The target is a STAS/SEC14 domain-containing protein from Thioclava sp. JM3.

Target sequence: MGEPSKMFTSILHVDPRVVAFDATGEITDQDYTDVLIPALEQAIETNGKARALIRFGEAFEDYTARAALDDAQFGLTHLSDFEKIAVATDTGWIHNGVALFAHLSPIPVRLFAGDQTDAAFVWLTEDT

Starting binder sequence: GKDELELALIELFALDDEKFAVIVFSHGFVGAHIKDEEEKERMKEKAKNALEELVKDDEYDEESVEQLRRFYENFVKFLDAFWEIRKKQ

Computed backbone of the complex, before any changes:
């Protein structure tokens, strides 16, 4: 008997347009299907669009390839449902990958240092 | 179908490290919305231009520049492989 995954933990904030999670440990496909995706779907249903912060801090370890495939499928079906995405990380390969591929995104994607979630929330709550 | 697409992504993943697969797939926008070859080639050109702009920035050390180049090269391979699968549907 397994317990639900808790590798995404909510970050306290006040803006209902924003879904904010701290990624810890090894992120698996169950973390996406049980935690992250339902939260994003509810925000999109409630507000029409979602703004997201994902933080990869010191407790973050890894991503499984299966989780990445599941995340890709969600993003592809909901790409137009995002307004802004902030990634807060000190993990070098995540930073470099986001820096390259944010340029390809039709929506604003922005990098912040892993300890700069306050700045990320300021940016996420700015009107475009 | 979808299973065939996933197999192709796994094969591309096996040709590169897990980090590329995580980056490409976690952003959800690359590859699967390409509707024709013109869009595929446009996306490849955008990625090339993004790489060129980033490597001009002194912010990135040599290790990071090499990683960015590998991400770009694998992205081009991924787009071509993904489009070949889509054309056969």
């Amino acid at each position: 008997m397994g317990e639900p995954s808790k590798m995404f933990t909510s970050i306290l904030h006040v803006d209902p347009r924003v879904v904010a999670f701290d990624a810890t440990g090894e992120i698996t496909d169950q973390d996406y299907t049980d935690v992250l995706i339902p939260a994003l779907e509810q925000a999109i249903e409630t507000n029409g669009k979602a703004r997201a912060l994902i933080r990869f801090g010191e407790a973050f370890e890894d991503y499984t390839a299966r989780a990445a495939l599941d995340d890709a499928q969600f993003g592809l079906t909901h790409l137009s449902d995002f307004e802004k995405i902030a990634v807060a990380t000190d993990t070098g390969w995540i930073h470099n990958g986001v820096a390259l591929f944010a340029h390809l995104s039709p929506i604003p994607v922005r990098l912040f240092a892993g300890d700069q979630t306050d700045a990320a929330f300021v940016w996420l709550t700015e009107d475009t | 179908g979808k299973d065939e697409l996933e197999l192709a992504l796994i094969e591309l993943f096996a040709l590169d490290d897990e980090k590329f697969a995580v980056i490409v797939f976690s952003h959800g926008f690359v590859g699967a919305h390409i509707k024709d070859e013109e869009e595929k080639e446009r996306m490849k050109e955008k990625a090339k231009n993004a790489l060129e702009e980033l490597v001009k920035d002194d912010e990135y050390d040599e290790e990071s520049v090499e990683q960015l180049r590998r991400f770009y090269e694998n992205f081009v391979k991924f787009l071509d492989a993904f489009w070949e699968i889509r054309k056969k549907q």

All structures and outcomes here were computed, so every statement about binding is a prediction rather than a measurement.

## Round 1

The first swaps were L9T, I23R, E59D and S64L. In the binder's second helix, I23 lay against target W93, I94, G97 and F101, and in the fourth, S64 hydrogen-bonded to target N96. E59 grazed target H95, and L9 had no lasting contact.

The variant was predicted to engage the target far less strongly than the baseline, the starting design. It could not be placed reliably, perhaps because arginine brought charge to a nonpolar patch and leucine could not replace serine's hydrogen bond.

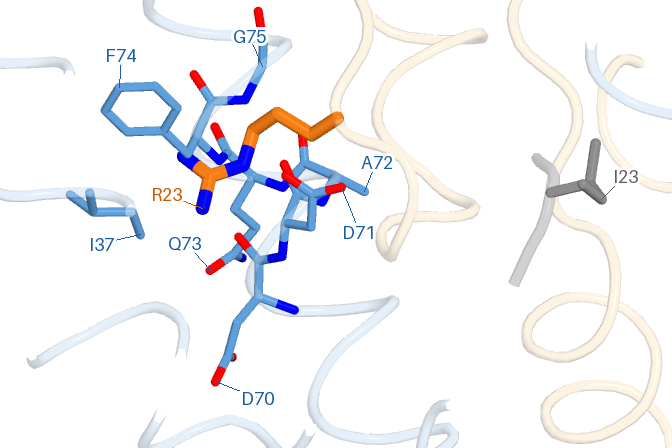
I23R laid onto the earlier pose near target D71, A72 and F74, with the old side chain gray, the new one orange and target residues blue. Each close-up shows one of several predicted models, with close polar atoms joined by dashes; a bond that most other predictions lack is treated as absent in the text.

## Round 2

F25H and F29L changed helix 2, and L68M helix 4. The old residues rested, respectively, on the target's A72, its L79, F101 and S105, and its N96.

Predicted engagement held steady, and the baseline stayed. H25 and M68 kept their partners, L29 retained only target F101, and binder K19 gained a salt bridge to target D62. Phenylalanine seemed dispensable at both helix 2 positions.

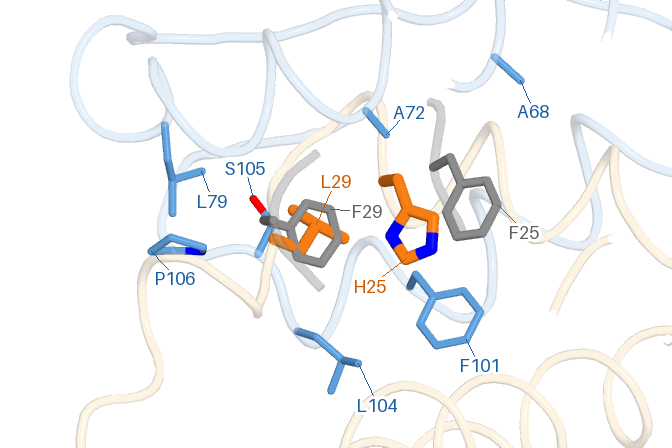
F29L and F25H beside target A72, L79 and F101.

## Round 3

This round combined E6Q, I23A, L54H and L68I. Binder I23 met the target's W93 patch, L54 in helix 3 covered target A99 and L100, and L68 touched target N96. E6 had no regular partner.

The computed outcome was strongly negative for binding. The binder shifted: A23 lost contact, H54 moved to target H103 and I68 to target L100. Shrinking one hydrophobic side chain and making another polar probably weakened the packing.

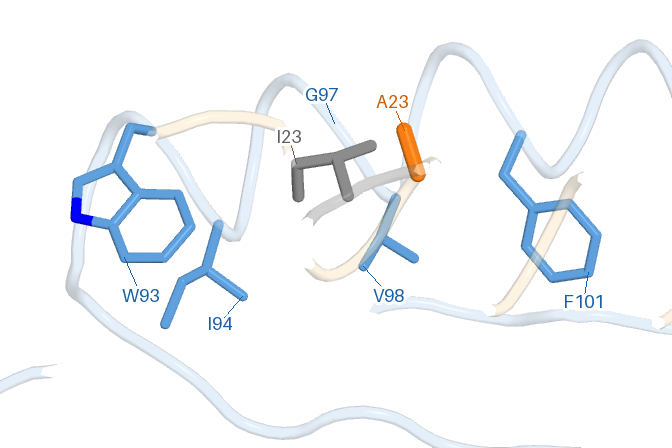
I23A with target W93, I94, G97 and F101.

## Round 4

The swaps were F29T, L54K, Q67N and F75L. Binder F29 touched target L79, F101 and S105, and L54 target A99 and L100. In helix 4, Q67 leaned on target W93 and hydrogen-bonded to target N96, while F75 met target F101 and L104.

Of the two designs, the baseline was the better predicted binder by far. No dependable pose emerged. Lysine may have suited the nonpolar surface poorly, and the shorter helix 4 side chains may have fallen short of their partners.

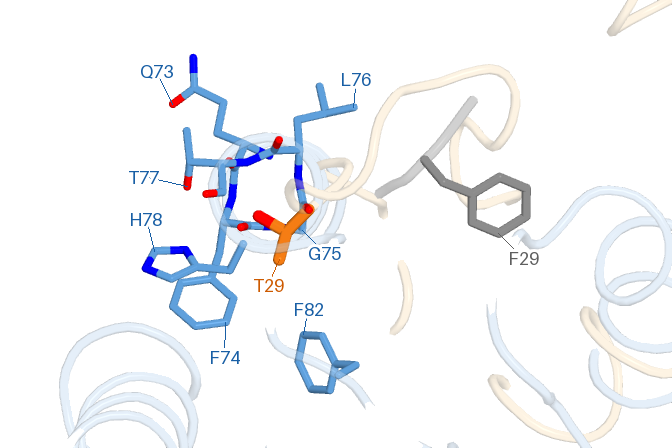
F29T overlaid on the earlier pose, near target G75, L76 and F82.

## Round 5

Next came L51W, E59S, S64N and F75I. Binder L51 and loop residue E59 only brushed target L100 and H95. S64 bonded to target N96, and F75 lay on target F101 and L104.

The variant was modelled as binding less strongly than the baseline. N64 kept the hydrogen bond, but in a shifted pose I75 traded target F101 for L100, and binder I23 lost much of its packing. The aromatic ring at position 75 may have helped seat the binder.

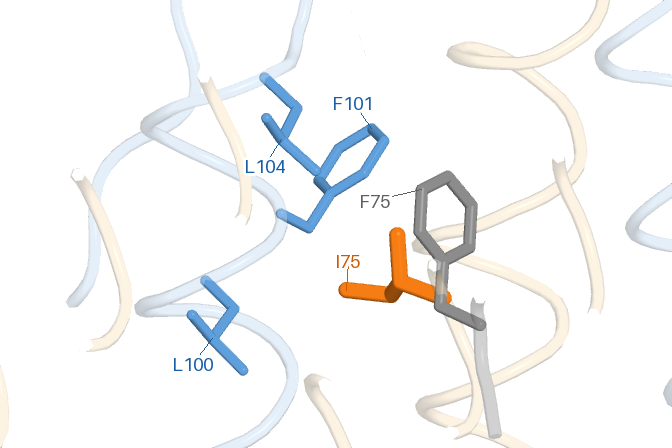
F75I against target L100, F101 and L104.

## Round 6

V22P, S26M and F29Q in helix 2 accompanied F75Y. Binder V22 sat on target Y63, A68 and W93, and S26 skimmed target D71. F29 and F75 shared target F101.

Engagement was predicted to fade. M26 reached target F101 and Q29 bonded to the backbone of target G75, but P22 left target Y63 and A68, and Y75 kept only target L104. Proline, which lacks a backbone amide hydrogen, may have strained the helix.

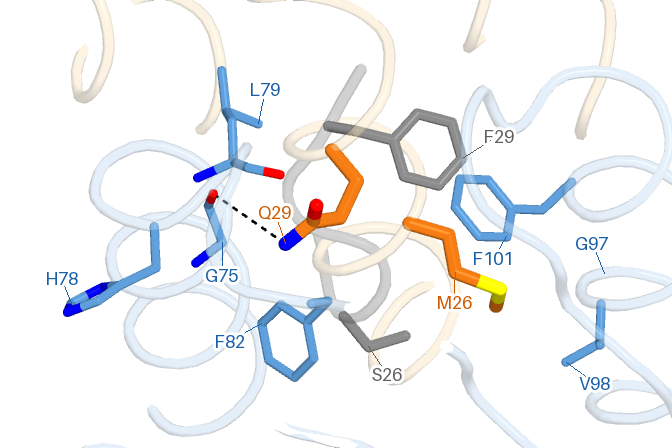
F29Q and S26M near target G75, L79 and F101.

## Round 7

This variant carried L9E, V22T, A32E and A47Q. Binder V22 touched target Y63, A68 and W93, and A47 in helix 3 met target L104. A32 grazed target L76, while L9 had no steady partner.

Against the baseline, computed binding dropped sharply, and the model found no convincing placement. Every swap added polarity, plausibly costly at positions 22 and 47, which faced hydrophobic side chains.

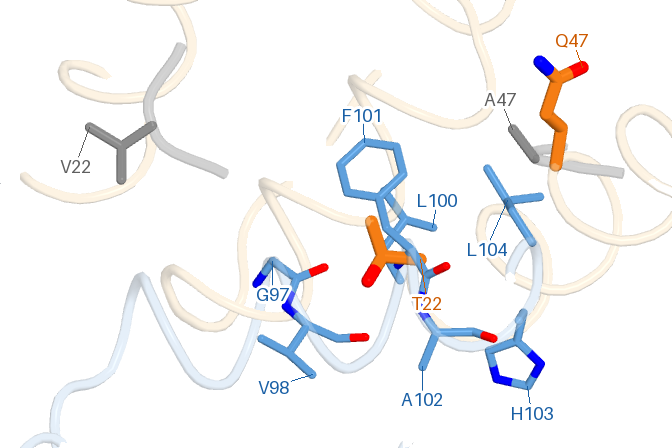
V22T and A47Q superimposed on the earlier pose, near target L100, F101 and L104.

## Round 8

The swaps were L12K, K19S, G28V and F29T. Binder K19 rested on target W93, and F29 on target L79, F101 and S105. G28 skimmed target G75, and L12 made no lasting contact.

Neither design was the better predicted binder, so the baseline remained. S19 lost contact and T29 only brushed target L104, while binder A32 gained target L79 and L54 gained target H103. Those gains may have offset the losses, which included I23's contacts with target W93 and I94.

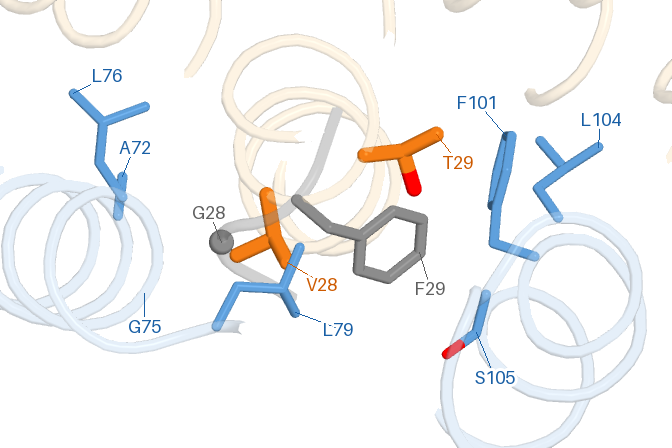
F29T and G28V near target G75, L79 and L104.

## Round 9

K19F, A32P, H33Y and A47V were tried together. In order, the old residues touched the target's W93, L76 (faintly), L79 and L104.

The variant was expected to engage much less strongly than the baseline, and its pose was unresolved. Proline could have distorted helix 2, and valine could have crowded the space where alanine fitted.

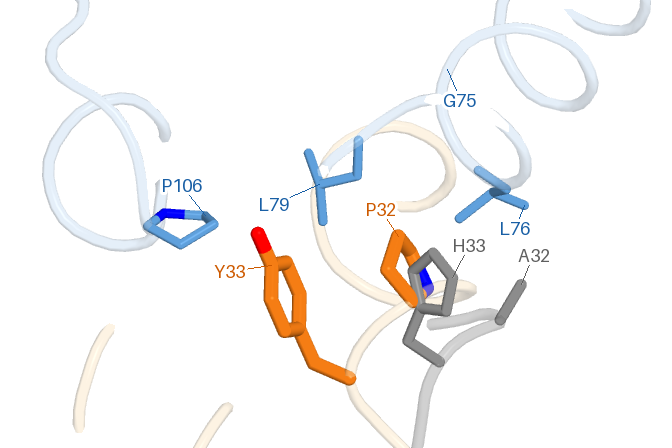
H33Y and A32P laid onto the earlier pose, beside target L76, L79 and P106.

## Round 10

This round made K2H, K19I, F29Y and A32K. Binder K2 and A32 lightly touched target Q73 and L76. K19 lay on target W93, and F29 on target L79, F101 and S105.

Modelled engagement fell steeply. H2 hydrogen-bonded to target Q73, and Y29 and K32 to the backbone at target L104 and T77. However, the binder moved, and both I19 and V22 lost target W93. The new polar contacts apparently could not repay the lost packing.

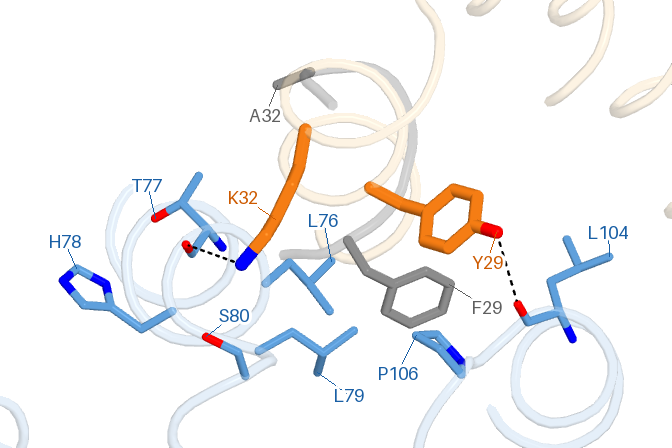
F29Y and A32K with target T77, L104 and P106.

## Round 11

The swaps were E18F, H33Y and Y60S. Binder E18 sat near the like-charged target D62, and H33 touched target L79. Loop residue Y60 both packed against and hydrogen-bonded to target H95.

The computed result was negative for binding. The pose changed, the charge repulsion disappeared and Y33 added target P106, but S60 lost contact. Serine was probably too short to replace tyrosine's ring and hydroxyl.

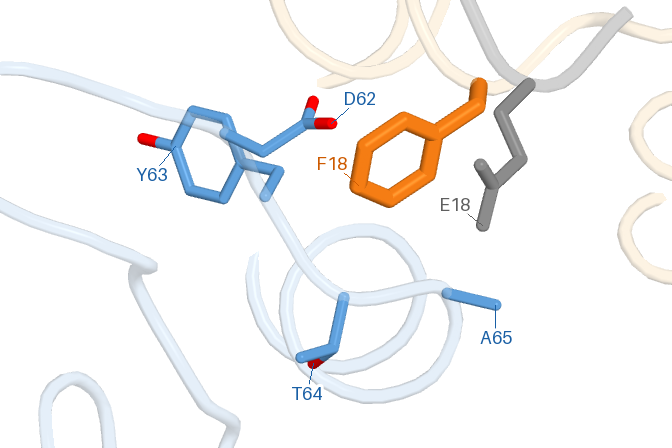
E18F near target D62, Y63 and A65.

## Round 12

K2Y, H27V and E53H came next. Binder K2 grazed target Q73, H27 in helix 2 rested on target V98, and E53 had no regular partner.

The predictions favored the baseline over the variant. Y2 still only grazed target Q73, and neither V27 nor H53 held a contact. The binder shifted and V22 left target Y63, possibly because losing histidine at 27 unsettled helix 2.

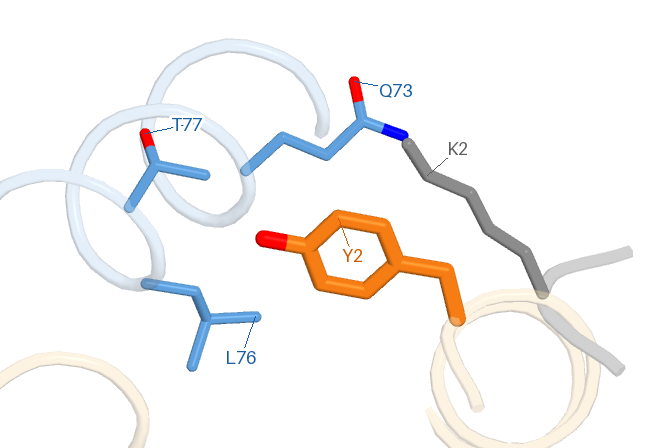
K2Y beside target Q73, L76 and T77.

## Round 13

This variant had V30I, H33I, Y60W and S64H. Binder V30 and H33 met target L104 and L79, while Y60 and S64 hydrogen-bonded to target H95 and N96.

It was predicted to bind far more weakly than the baseline, with no trustworthy pose. Bulkier rings at 60 and 64 may have disrupted the neighboring hydrogen bonds.

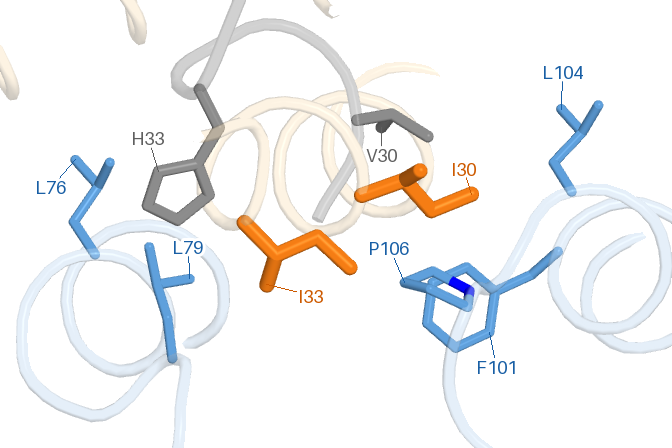
V30I and H33I with target L79, L104 and P106.

## Round 14

The swaps were A21G, F25Y and E53R. Binder A21 skimmed target A68, F25 lay on target A72, and E53 had no steady contact.

Predicted engagement stayed level, and the baseline was kept. G21 lost contact, Y25 spread across target A68, D71 and A72, and R53 hydrogen-bonded to target H103. The extra contacts added little overall, perhaps because glycine loosened the helix.

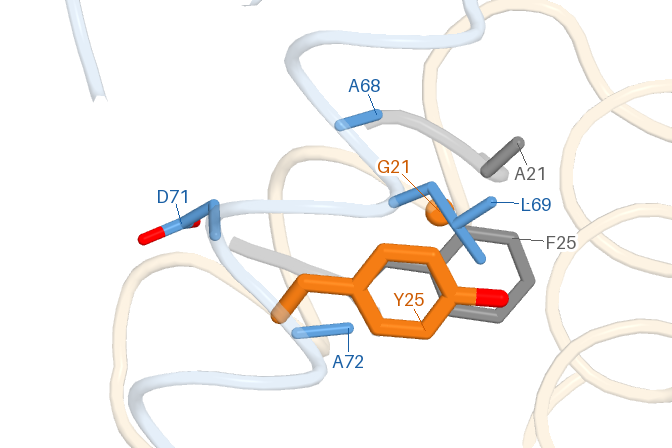
F25Y and A21G near target A68, D71 and A72.

## Round 15

This round joined V24S, H33Q and L68I. The old residues lay against the target's F101, L79 and N96, respectively.

The computed outcome was positive for binding, and the variant became the baseline with all three swaps. In a shifted pose, S24 met target A68, Q33 spanned target L79 and P106, and I68 stayed on target N96. Binder L5 gained target L76 and V22 gained target I94, while I23 kept only target G97.

The benefit may have come from reseating the binder, though no single swap could be credited. L68I had also appeared in round 3, with the opposite result.

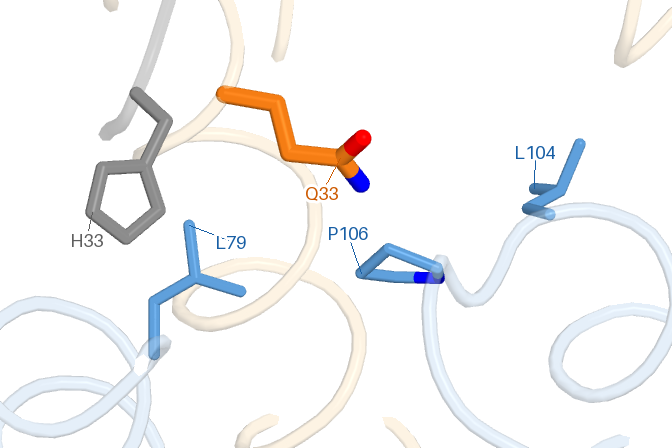
H33Q with target L79, L104 and P106, the old binder laid onto the new pose.

## Round 16

I23F, K48L and L54K were made on the new baseline. Binder I23 touched target G97, L54 covered target A99, L100 and H103, and K48 had no lasting contact.

The baseline was by far the better predicted binder. F23 reached target W93, I94, G97 and V98, but the pose moved and K54 left its patch to bond with target N96. As in rounds 3 and 4, losing leucine at 54 was a likely cost.

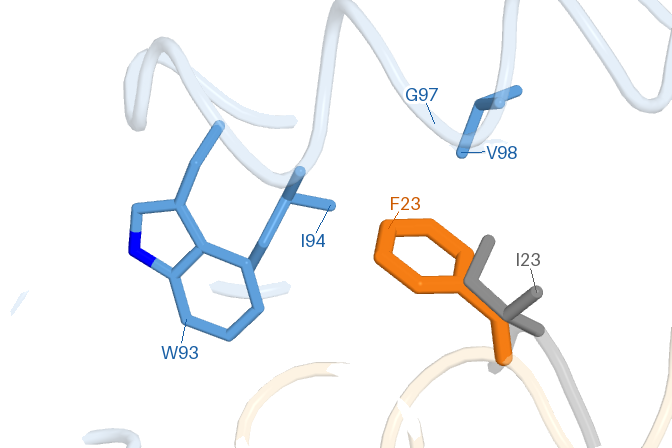
I23F against target W93, I94, G97 and V98.

## Round 17

The swaps were E6K, K19F and E53P. Binder E6 and K19 formed salt bridges with target R66 and D62. K19 also leaned on target W93, and E53 on target H103.

The variant was modelled as engaging much less strongly than the baseline. Both bridges vanished: K6 lay on target L69 and F19 merely brushed target W93. P53 lost contact. Lost charge pairing and a proline in helix 3 could each have contributed.

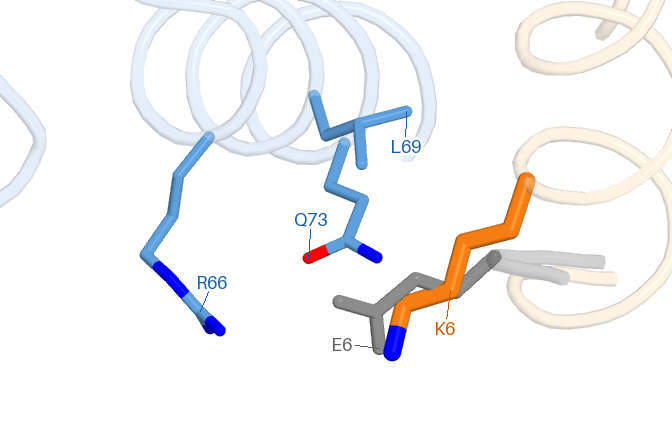
E6K near target R66, L69 and Q73.

## Round 18

L5Y, V22I and L54K were combined. Binder L5 in helix 1 touched target L76, V22 met target I94, and L54 covered target A99, L100 and H103.

Expected engagement faded drastically, and no reliable pose was found. Lysine at 54 was again a suspect, although the larger side chains at 5 and 22 may also have fitted poorly.

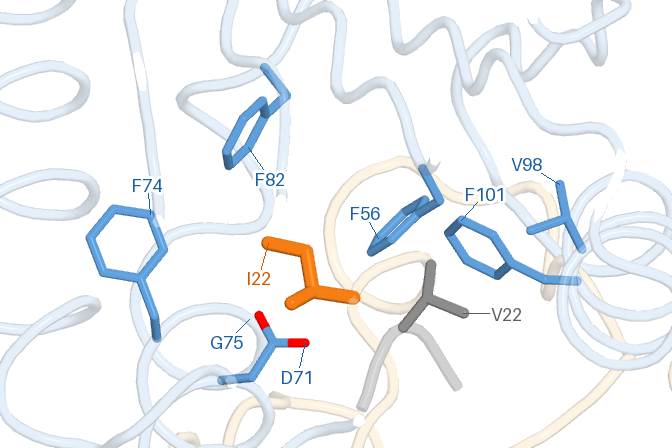
V22I overlaid on the earlier pose, near target F74, V98 and F101.

## Round 19

The swaps were D3L, F20L, A21K and F29T. Binder D3 and F20 had no steady partners, and A21 grazed target Y63 and A68. F29 lay across target G75, L79, F82, F101, P106 and I107.

Computed against the baseline, the outcome was positive for binding, and all four swaps were kept. K21 rested on target A65 and T29 on target A72 and G75, while L3 and L20 made no steady contact. Binder E6 lost its salt bridge, and F25 left target D71 and F101. These contacts did not explain the gain, and F29T's mixed results in rounds 4 and 8 suggested that its effect depended on context.

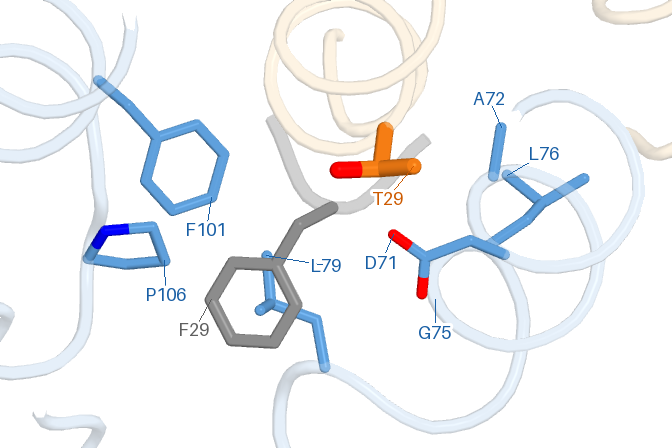
F29T near target A72, G75 and L79.

## The resulting design

The round 19 variant was the best overall, carrying D3L, F20L, A21K, V24S, F29T, H33Q and L68I. It was predicted to bind better than the starting design, with a confidently modelled interface.

Final sequence: GKLELELALIELFALDDEKLKVISFSHGTVGAQIKDEEEKERMKEKAKNALEELVKDDEYDEESVEQIRRFYENFVKFLDAFWEIRKKQ

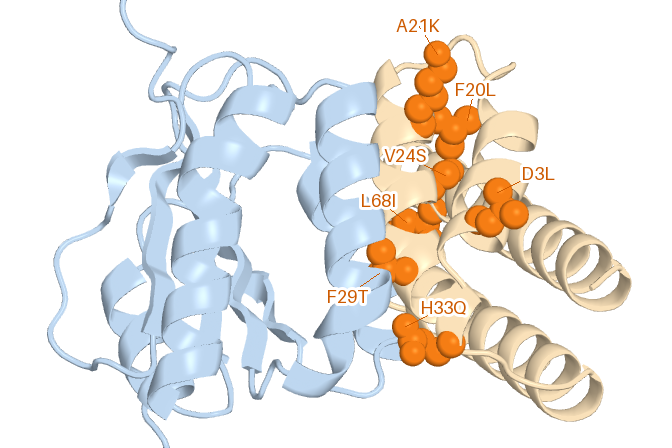
The final complex, with the target pale blue, the binder pale orange and side chains that differ from the start as orange spheres.

## What this target wants

The predictions favored hydrophobic packing along the target helix from W93 to L104. Binder V22 and I23 met target W93, L54 covered target A99, L100 and H103, and V30 and F75 met target L104. Every variant that changed one of these binder positions fared worse, though always alongside other swaps. The predictions thus favor medium aliphatic side chains at 22, 23, 30 and 54, and phenylalanine at 75.

They also favor keeping the polar contacts: binder tyrosine 60 against target H95, and serine 64 and glutamine 67 bonded to target N96. Across the target's A65 to L79 stretch, the binder had more latitude. Position 25 accepted several rings, and the best design used lysine at 21, threonine at 29 and glutamine at 33.

The predictions argue against prolines within helices, charge at binder positions 23 and 54, larger side chains at 47, and hydrophobic replacements for K19. New hydrogen bonds were a poor guide to predicted binding when they came with lost hydrophobic packing.